Q: What surface of the target, a phosphoesterase from Eubacterium, does this nanobody cover?

Target sequence: MKERGDNMRILVISDSHGQLGNLNEILKEAGKVDRVIHLGDAVGQDEEIREMCGCPVTIVRGNCDFYSKNELVEIVEEENVKIFATHGHRFNVEYSVNDLCNAAREEGCSVALYGHTHVPDVSYCKDVLVMNPGSISRPRQASGRPTYGIVTIGSNGEARADTYSL

Starting nanobody: QVQLVESGGGLVQAGGSLRLSCAASGSISSDDAFGWYRQAPGKQRELVAAIYDEGFAMYADSVKGRFTLSRDNAKNTVYLQMNSLKPEDTAVYYCNVEKHEDYWGQGTQVTVSS

Predicted complex (target, then binder):
């Protein structure tokens, strides 16, 4: 049973590409989280990720996940907030988040999560909060540091998204 | 746009070897993963091998130990070395890259005679 006033906390990670060396440190930094969303390119390490996290984990299929039976898109609903989770490669996220944003709105989602670019970002597209957690193992932003994201959902159903680097 | 061109197929005796190539051009990078699929007559297309980068490849059980996949990122080309070929390896072999669309080559025929 959650205590009154506790926020729902979702750890968002992506693009591990067979290298989970940073995951334990990320879990320690994030602290207590209610679930984990992995946005794809786990490249065969799904069960290892589930075991390490020790809480519910949603994993979507990325473009490098050839044998995966995971969905390209998962709709995750927590505290009446609908989250559109995808790797993003099917939505041209290398160029813009417009197609992703439209798809999320069609599904009634107020949050959209994507990976693929290995670059952390938080923005709004119309009324949709959009976040890329970056890569936990293969960062492409100038800092070169592995990154992750946290989606926080308050008791009032408002969501925010933040990215962190190690 | 991505274009994929397979080559290297042909007729070979059982126990022999072939080396397939898939040359990629267009909007392709070293981070794009390549898959090799095959389709035998009357069968569904099946994944044979996939490569994420030069050092990381996965293989279907039916070809493990006999096939080796490698890539040359400077040339945007992947190679499938097929050894100890069996008649059941007879198929059209297709190269694939999954971006916002699935891109496929035209295929190259491999025929293994007994």
């Amino acid at each position: 049973m959650k205590e009154r006033g506790d926020n729902m906390r979702i750890l968002v990670i992506s693009d591990s590409h067979g290298q989970l060396g940073n995951l334990n440190e990320i879990l320690k930094e994030a602290g207590k989280v209610d679930r984990v969303i992995h946005l794809g390119d786990a490249v065969g390490q799904d069960e290892e990720i589930r075991e390490m996290c020790g809480c519910p984990v949603t994993i979507v299929r990325g473009n490098c996940d050839f044998y995966s039976k995971n969905e390209l898109v998962e709709i995750v609903e927590e505290e009446n907030v609908k989250i559109f989770a995808t790797h993003g490669h099917r939505f041209n996220v290398e160029y813009s988040v417009n197609d992703l944003c439209n798809a999320a709105r069609e599904e009634g989602c107020s949050v959209a999560l994507y990976g693929h670019t290995h670059v952390p970002d938080v923005s709004y597209c119309k009324d949709v909060l959009v976040m890329n957690p970056g890569s936990i193992s293969r960062p492409r932003q100038a800092s070169g540091r592995p990154t992750y994201g946290i989606v926080t959902i308050g008791s009032n159903g408002e969501a925010r998204a933040d990215t962190y680097s190690l | 746009q991505v274009q994929l061109v397979e080559s290297g197929g042909g007729l070979v005796q059982a126990g022999g070897s072939l080396r397939l190539s898939c040359a990629a051009s267009g909007s392709i990078s070293s981070d794009d993963a390549f898959g090799w699929y095959r389709q035998a007559p009357g069968k569904q297309r099946e994944l044979v091998a996939a490569i994420y980068d030069e050092g990381f490849a996965m293989y279907a059980d039916s070809v493990k130990g006999r096939f080796t996949l490698s890539r040359d990122n400077a040339k945007n080309t992947v190679y499938l070395q097929m050894n100890s070929l069996k008649p059941e390896d007879t198929a059209v072999y297709y190269c694939n890259v999954e971006k916002h669309e699935d891109y496929w080559g035209q295929g190259t025929q491999v025929t293994v005679s007994s």

A: A patch made mostly of loops. The target's Val43, Cys64, Phe66 and Tyr67 form a hydrophobic stretch, met by the binder's CDR2 and nearby residues. The target's Arg61 and Arg90 face acids in CDR3, while its Arg138 and Arg140 face acids in CDR2 and CDR1. Numbering is sequential along each chain, not an antibody scheme. All structures and binding outcomes here are computed, and none is measured.

Q: Each candidate is compared with the parent sequence, meaning the best design so far. Characterise the effect of D53Y on binding.

A: Unfavourable: binding is predicted to suffer. The binder's Asp53, in CDR2, forms a salt bridge with the target's Arg138. Tyrosine still leans against that arginine but offers no opposite charge, which probably explains the loss. The binder's Ala33 also loses touch with the target's Cys64.

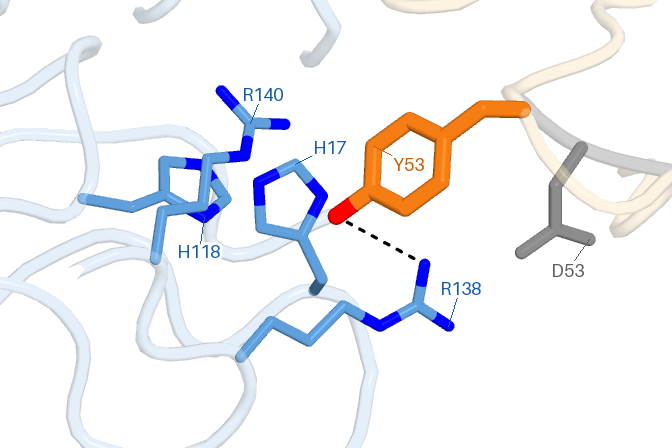
D53Y near the target's Arg138 and Arg140, with the old side chain gray, the new one orange and target residues blue. In every panel, a dashed line is a polar contact in that particular model; the text follows the consensus of the predictions, so the two can differ.

Q: Does E98A+H100F+E101D sacrifice binding strength?

A: Yes, a great deal in the prediction, and no reliable pose emerges. In the parent's CDR3, Glu98 bridges to the target's Arg61 and Arg90 and hydrogen-bonds to its His89. The binder's His100 pairs backbones with His89, while its Glu101 only grazes Arg90. Losing the Glu98 charge is a plausible cause, but the three edits cannot be separated.

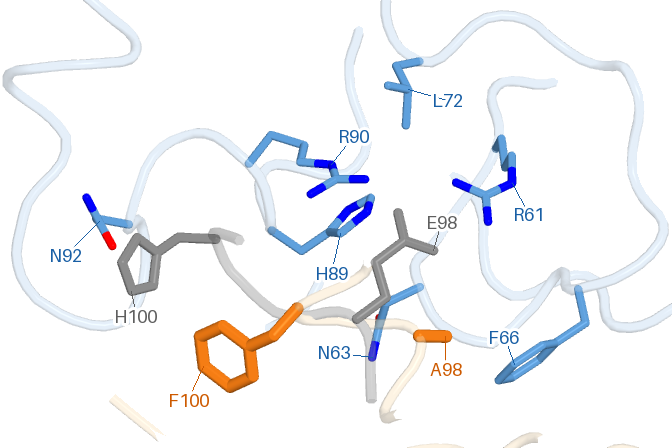
E98A and H100F laid onto the parent's pose, near the target's Arg61, His89, Arg90 and Asn92.

Q: Does the E98D candidate bind less or more avidly than the parent sequence?

A: Less avidly, the model says, and its placement is uncertain. Aspartate keeps the charge but is a carbon shorter. I infer that the binder needs glutamate's reach to engage the target's Arg61, Arg90 and His89 together.

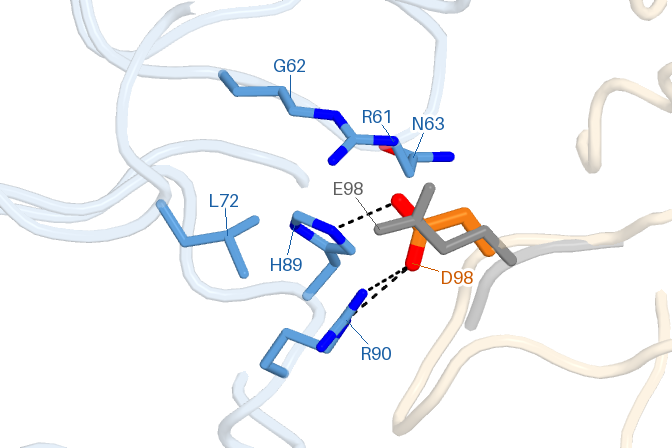
E98D beside the target's Arg61, His89 and Arg90.

Q: Statement: G55D would impair recognition of the target. True?

A: Not true; predicted recognition stays about steady. Neither glycine nor aspartate at this CDR2 position makes a lasting contact with the target, so the added charge seems to have no partner. The parent stays.

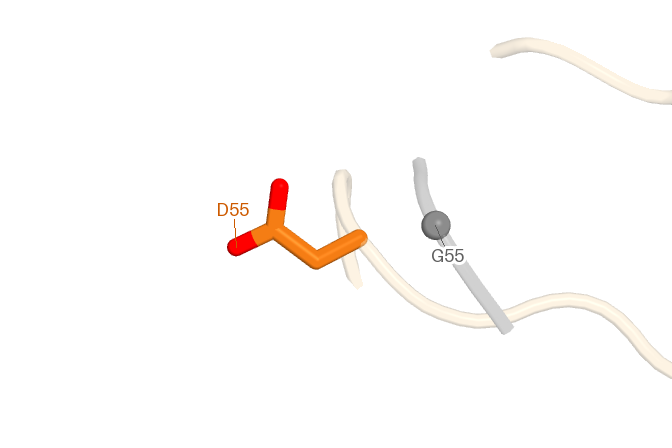
G55D, with no target residue close enough to be drawn.

Q: After D31E, does the binder hold the target more or less avidly?

A: Less avidly, by the prediction. Asp31, in CDR1, both rests against the target's Arg140 and forms a salt bridge with it. Glutamate keeps the bridge but loses the close fit, perhaps because it is too long. A new backbone hydrogen bond from the binder's Tyr59 to the target's Tyr67 does not compensate.

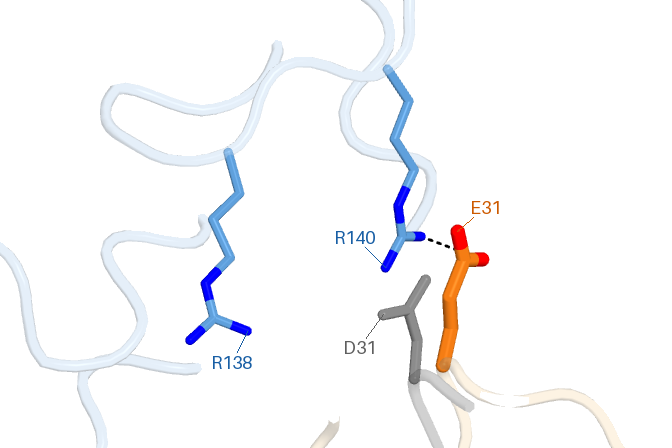
D31E near the target's Arg138 and Arg140.

Q: With A50I, would you call the result a stronger or weaker binder?

A: Much weaker in the model, with no dependable pose. The binder's Ala50, in CDR2, lies against the target's Phe66. Isoleucine is hydrophobic too, but its branched bulk probably takes space that the ring needs.

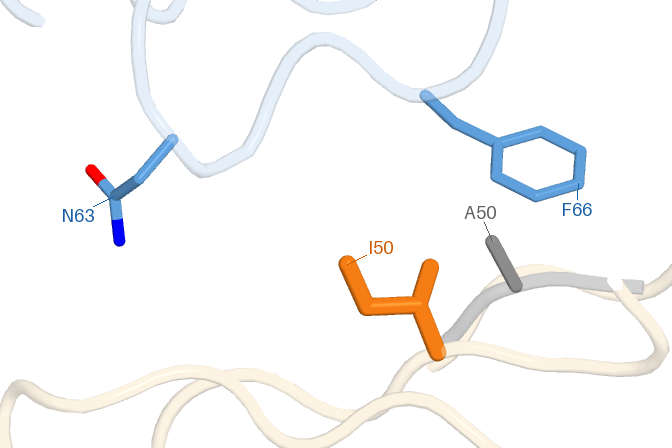
A50I next to the target's Asn63 and Phe66.

Q: Characterise the effect of D31E+A50Y+Y52R.

A: Strongly unfavourable: predicted binding falls sharply, and the model cannot settle on a complex. The parent's Tyr52 touches the target's Val43, Cys64 and Phe66 and hydrogen-bonds to the Cys64 backbone. Arginine brings charge to that hydrophobic stretch, tyrosine at 50 may crowd Phe66, and D31E is already unfavourable alone. Their separate shares are unknown.

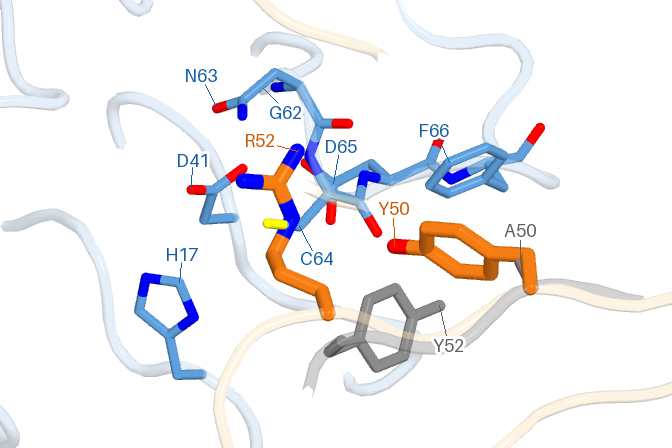
Y52R and A50Y laid onto the parent's pose, near the target's His17, Cys64 and Phe66.

Q: Does H100E sacrifice binding strength?

A: No, predicted strength improves, and this becomes the parent sequence. Like histidine, the binder's Glu100 pairs backbones with the target's His89 and rests against its Asn92. A backbone hydrogen bond from the binder's Ala60 to the target's Tyr67 disappears. The contacts do not explain the gain, though extra negative charge may suit the neighbourhood of the target's Arg90.

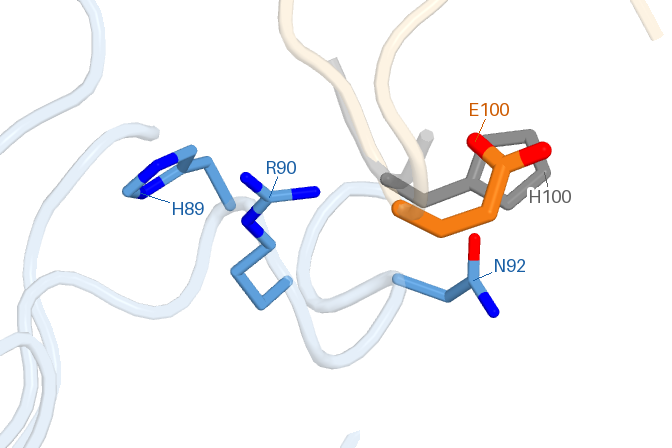
H100E beside the target's His89, Arg90 and Asn92.

Q: Is the K99L candidate a less or more avid binder than this parent?

A: Less avid, as modelled. Lys99, in CDR3, forms a salt bridge with the target's Glu94, whereas leucine merely brushes the target's His89 and Arg90. The binder's Ala60 regains its bond to Tyr67, but the lost charge pair apparently matters more.

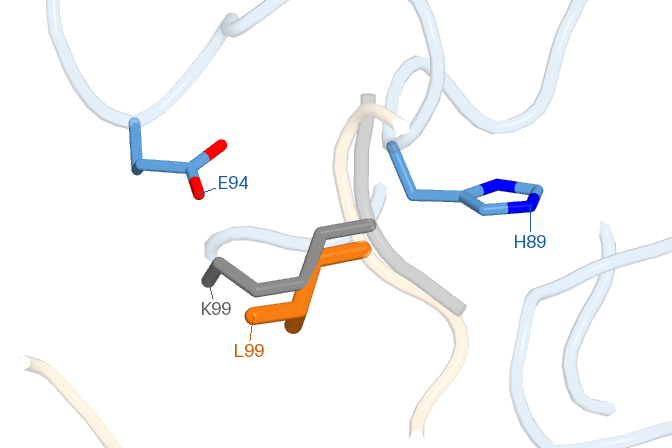
K99L near the target's His89 and Glu94.

Q: Statement: F34V+D53E+E54D would impair recognition. True?

A: True, recognition is predicted to be impaired. In this parent the binder's Glu54 bridges to the target's Arg138, and its Asp53 has no stable partner. After the edits both acids reach Arg138, while binder position 34 skims the target's Phe66 as before. The contacts leave the decline unexplained, although shrinking Phe34 might disturb the nanobody's own core.

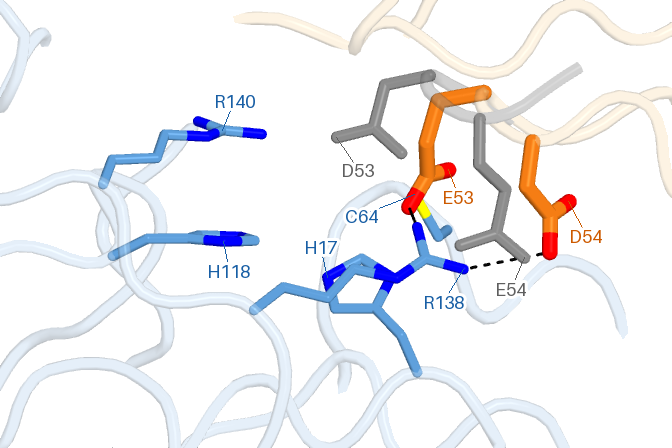
D53E and E54D near the target's His118, Arg138 and Arg140.

Q: After G35Y, is binding more or less avid?

A: Far less avid, the prediction suggests, and no trustworthy pose remains. The binder's Gly35, in CDR1, just reaches the target's Phe66. A tyrosine ring probably cannot fit in that gap.

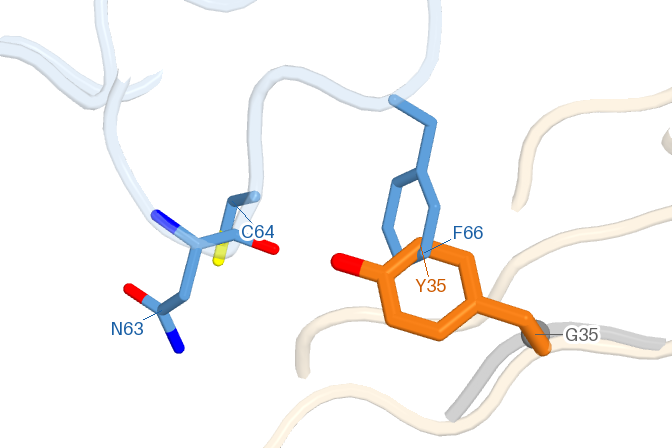
G35Y laid onto the parent's pose, near the target's Asn63, Cys64 and Phe66.

Q: Would D31N make a stronger or weaker binder?

A: A much stronger one in the prediction, so it is carried forward with H100E. The binder's Asn31 gives up the salt bridge to the target's Arg140 but hydrogen-bonds to both Arg140 and Glu94, and its backbone bonds to the target's Asn63. The binder's Ser29 also gains a bond to Glu94. A neutral amide can donate and accept hydrogen bonds, so it likely suits this mixed-charge site better than either acid.

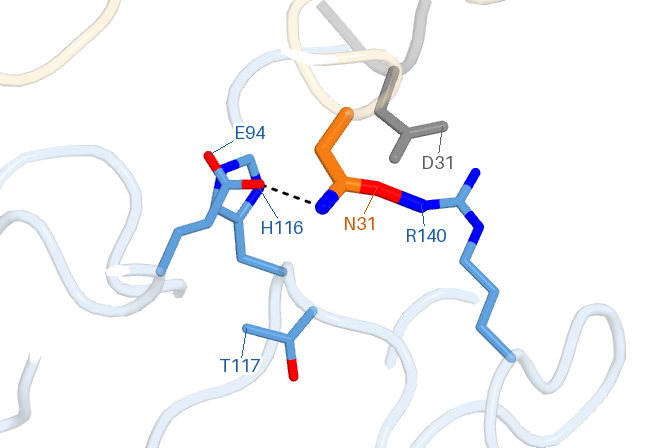
D31N among the target's Glu94, His116, Thr117 and Arg140.

Q: Characterise the effect of D32R.

A: Very unfavourable: computed binding drops steeply, and the pose becomes unreliable. The binder's Asp32, in CDR1, sits close to the like charge of the target's Glu94, so charge alone would favour arginine. The contacts do not account for the result; arginine may be too large, or aspartate may help shape the loop.

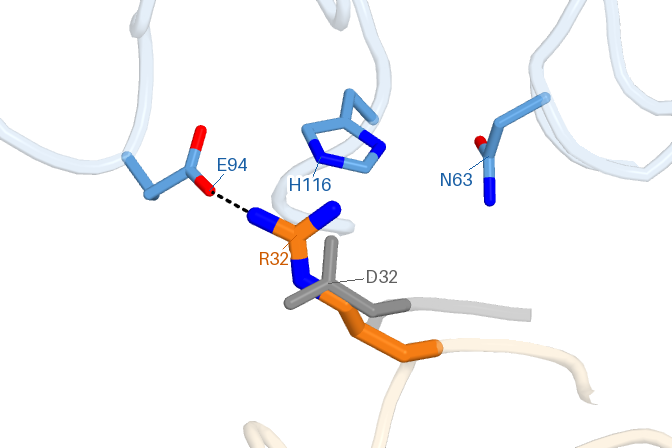
D32R near the target's Asn63, Glu94 and His116.

Q: Does K99H sacrifice binding strength?

A: Yes, some predicted strength is lost. The binder's Lys99 here has both a salt bridge to the target's Glu94 and a backbone hydrogen bond to its Arg90. Histidine keeps neither, making only glancing contact with His89 and Arg90. Being shorter and mostly uncharged, it is presumably a poor partner for Glu94.

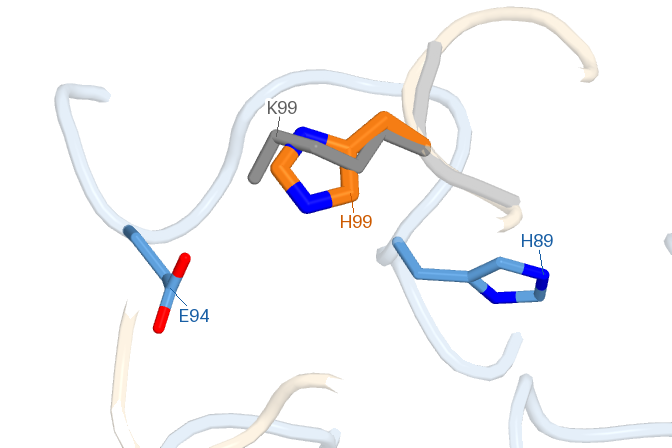
K99H near the target's His89 and Glu94.

Q: Does S30W+G35A+Y52M bind less or more avidly than the parent sequence?

A: More avidly in the model, and it becomes the new parent. Where the binder's Ser30 hardly reaches the target's Arg140, tryptophan lies against both Arg140 and His118. The methyl of the binder's Ala35 meets the target's Phe66. Its Met52 keeps the contacts that tyrosine makes in the outgoing parent with the target's His17 and Cys64, but drops the hydrogen bonds to His118 and Arg140.

Meanwhile the binder's Asn31 shifts from the target's Glu94 to its His116, and Ser29 lets go of Glu94 too. Fuller packing may explain the gain, but no single edit can take the credit.

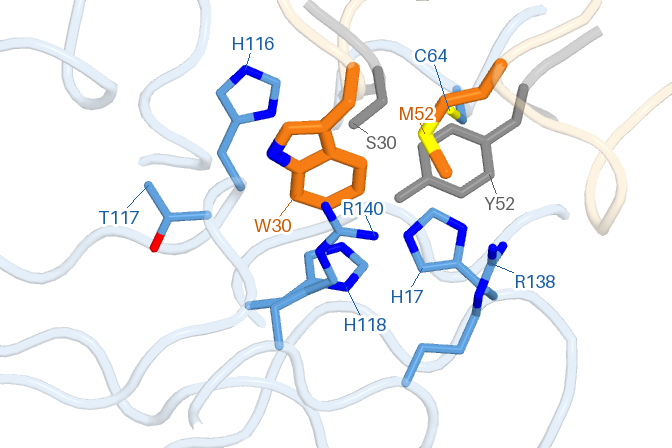
Y52M and S30W near the target's His17, Cys64, His118 and Arg140.

Q: Statement: K99L, made on this parent, would impair recognition. True?

A: True, and the predicted impairment is large. Leucine keeps the backbone bond to the target's Arg90 but loses the salt bridge to its Glu94. The binder's Ser29 and Asn31 bond to Glu94 again, and its Asp53 gains a bridge to the target's Arg140. However, Trp30 leaves the target's His118, Met52 leaves its His17, and Asn31 loses a bond to its His116. This suggests that the lysine helps set the binder's whole position.

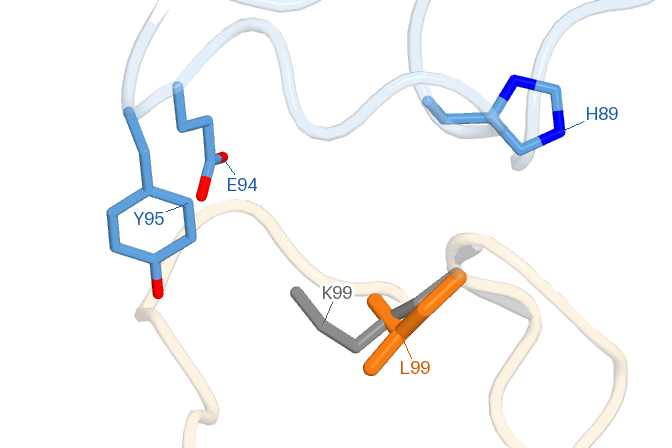
K99L near the target's His89, Glu94 and Tyr95.

Q: After N31S, does the binder bind more or less avidly?

A: Less avidly, it seems from the model. Serine keeps hydrogen bonds to the target's Asn63 and His116, but it appears too short to reach the His116 backbone or nestle against that residue. In the binder's CDR2, the acids rearrange around the target's Arg138 and Arg140, while Met52 and Phe56 lose contact with the target's His17 and Cys64, respectively.

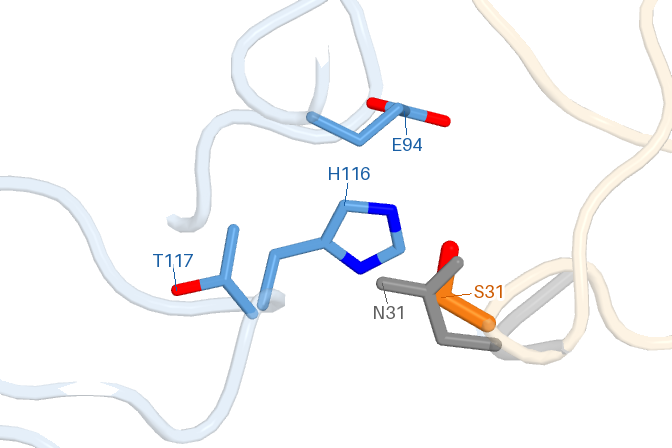
N31S near the target's Glu94, His116 and Thr117.

Q: Would you call S27N+A35I+K99N a stronger or weaker binder?

A: Far weaker as predicted, with no convincing pose. The parent's Ser27, in CDR1, scarcely meets the target's Tyr95. Isoleucine at 35 may crowd the target's Phe66, and asparagine at 99 cannot form a salt bridge with its Glu94. Both fit earlier candidates, but neither is isolated here.

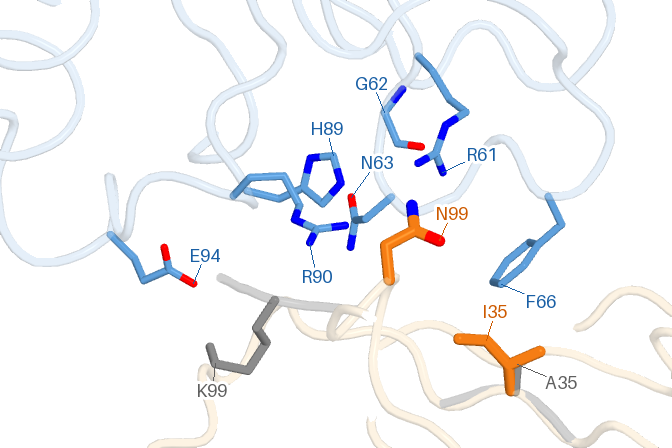
K99N and A35I laid onto the parent's pose, near the target's Phe66, Arg90 and Glu94.

Q: Which design comes out best overall?

A: The one carrying S30W+D31N+G35A+Y52M+H100E. It is predicted to bind far better than the start, and its modelled interface is confident.

Final sequence: QVQLVESGGGLVQAGGSLRLSCAASGSISWNDAFAWYRQAPGKQRELVAAIMDEGFAMYADSVKGRFTLSRDNAKNTVYLQMNSLKPEDTAVYYCNVEKEEDYWGQGTQVTVSS

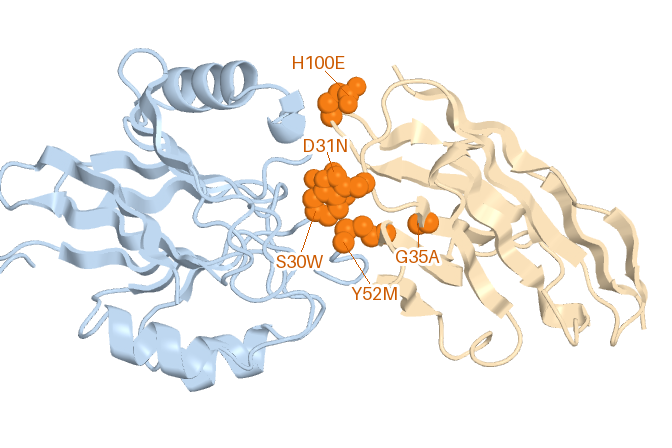
The whole final complex, with the target pale blue, the binder pale orange and the side chains that differ from the start as orange spheres.

Q: What does this target want from a binder?

A: The predictions favour a close hydrophobic fit around the target's Phe66, with small alanines at binder positions 33, 35 and 50, and Leu47, Phe56 and Met58 alongside. In CDR3 they favour a full-length glutamate at 98 for the target's Arg61 and Arg90, backed by Asp102, and lysine at 99 for the target's Glu94. Glutamate is preferred to histidine at 100, for unclear reasons.

They also favour asparagine at 31, hydrogen-bonding to the target's Asn63 and His116, and an acid at 53 facing its Arg138. The binder's Trp30 and Met52 add contact near the target's His118 and His17, though their support comes only jointly with Ala35.

They argue against bulk at 35 or 50, shortening Glu98, removing the charge of Lys99, and arginine at 32, however attractive that charge reversal looks.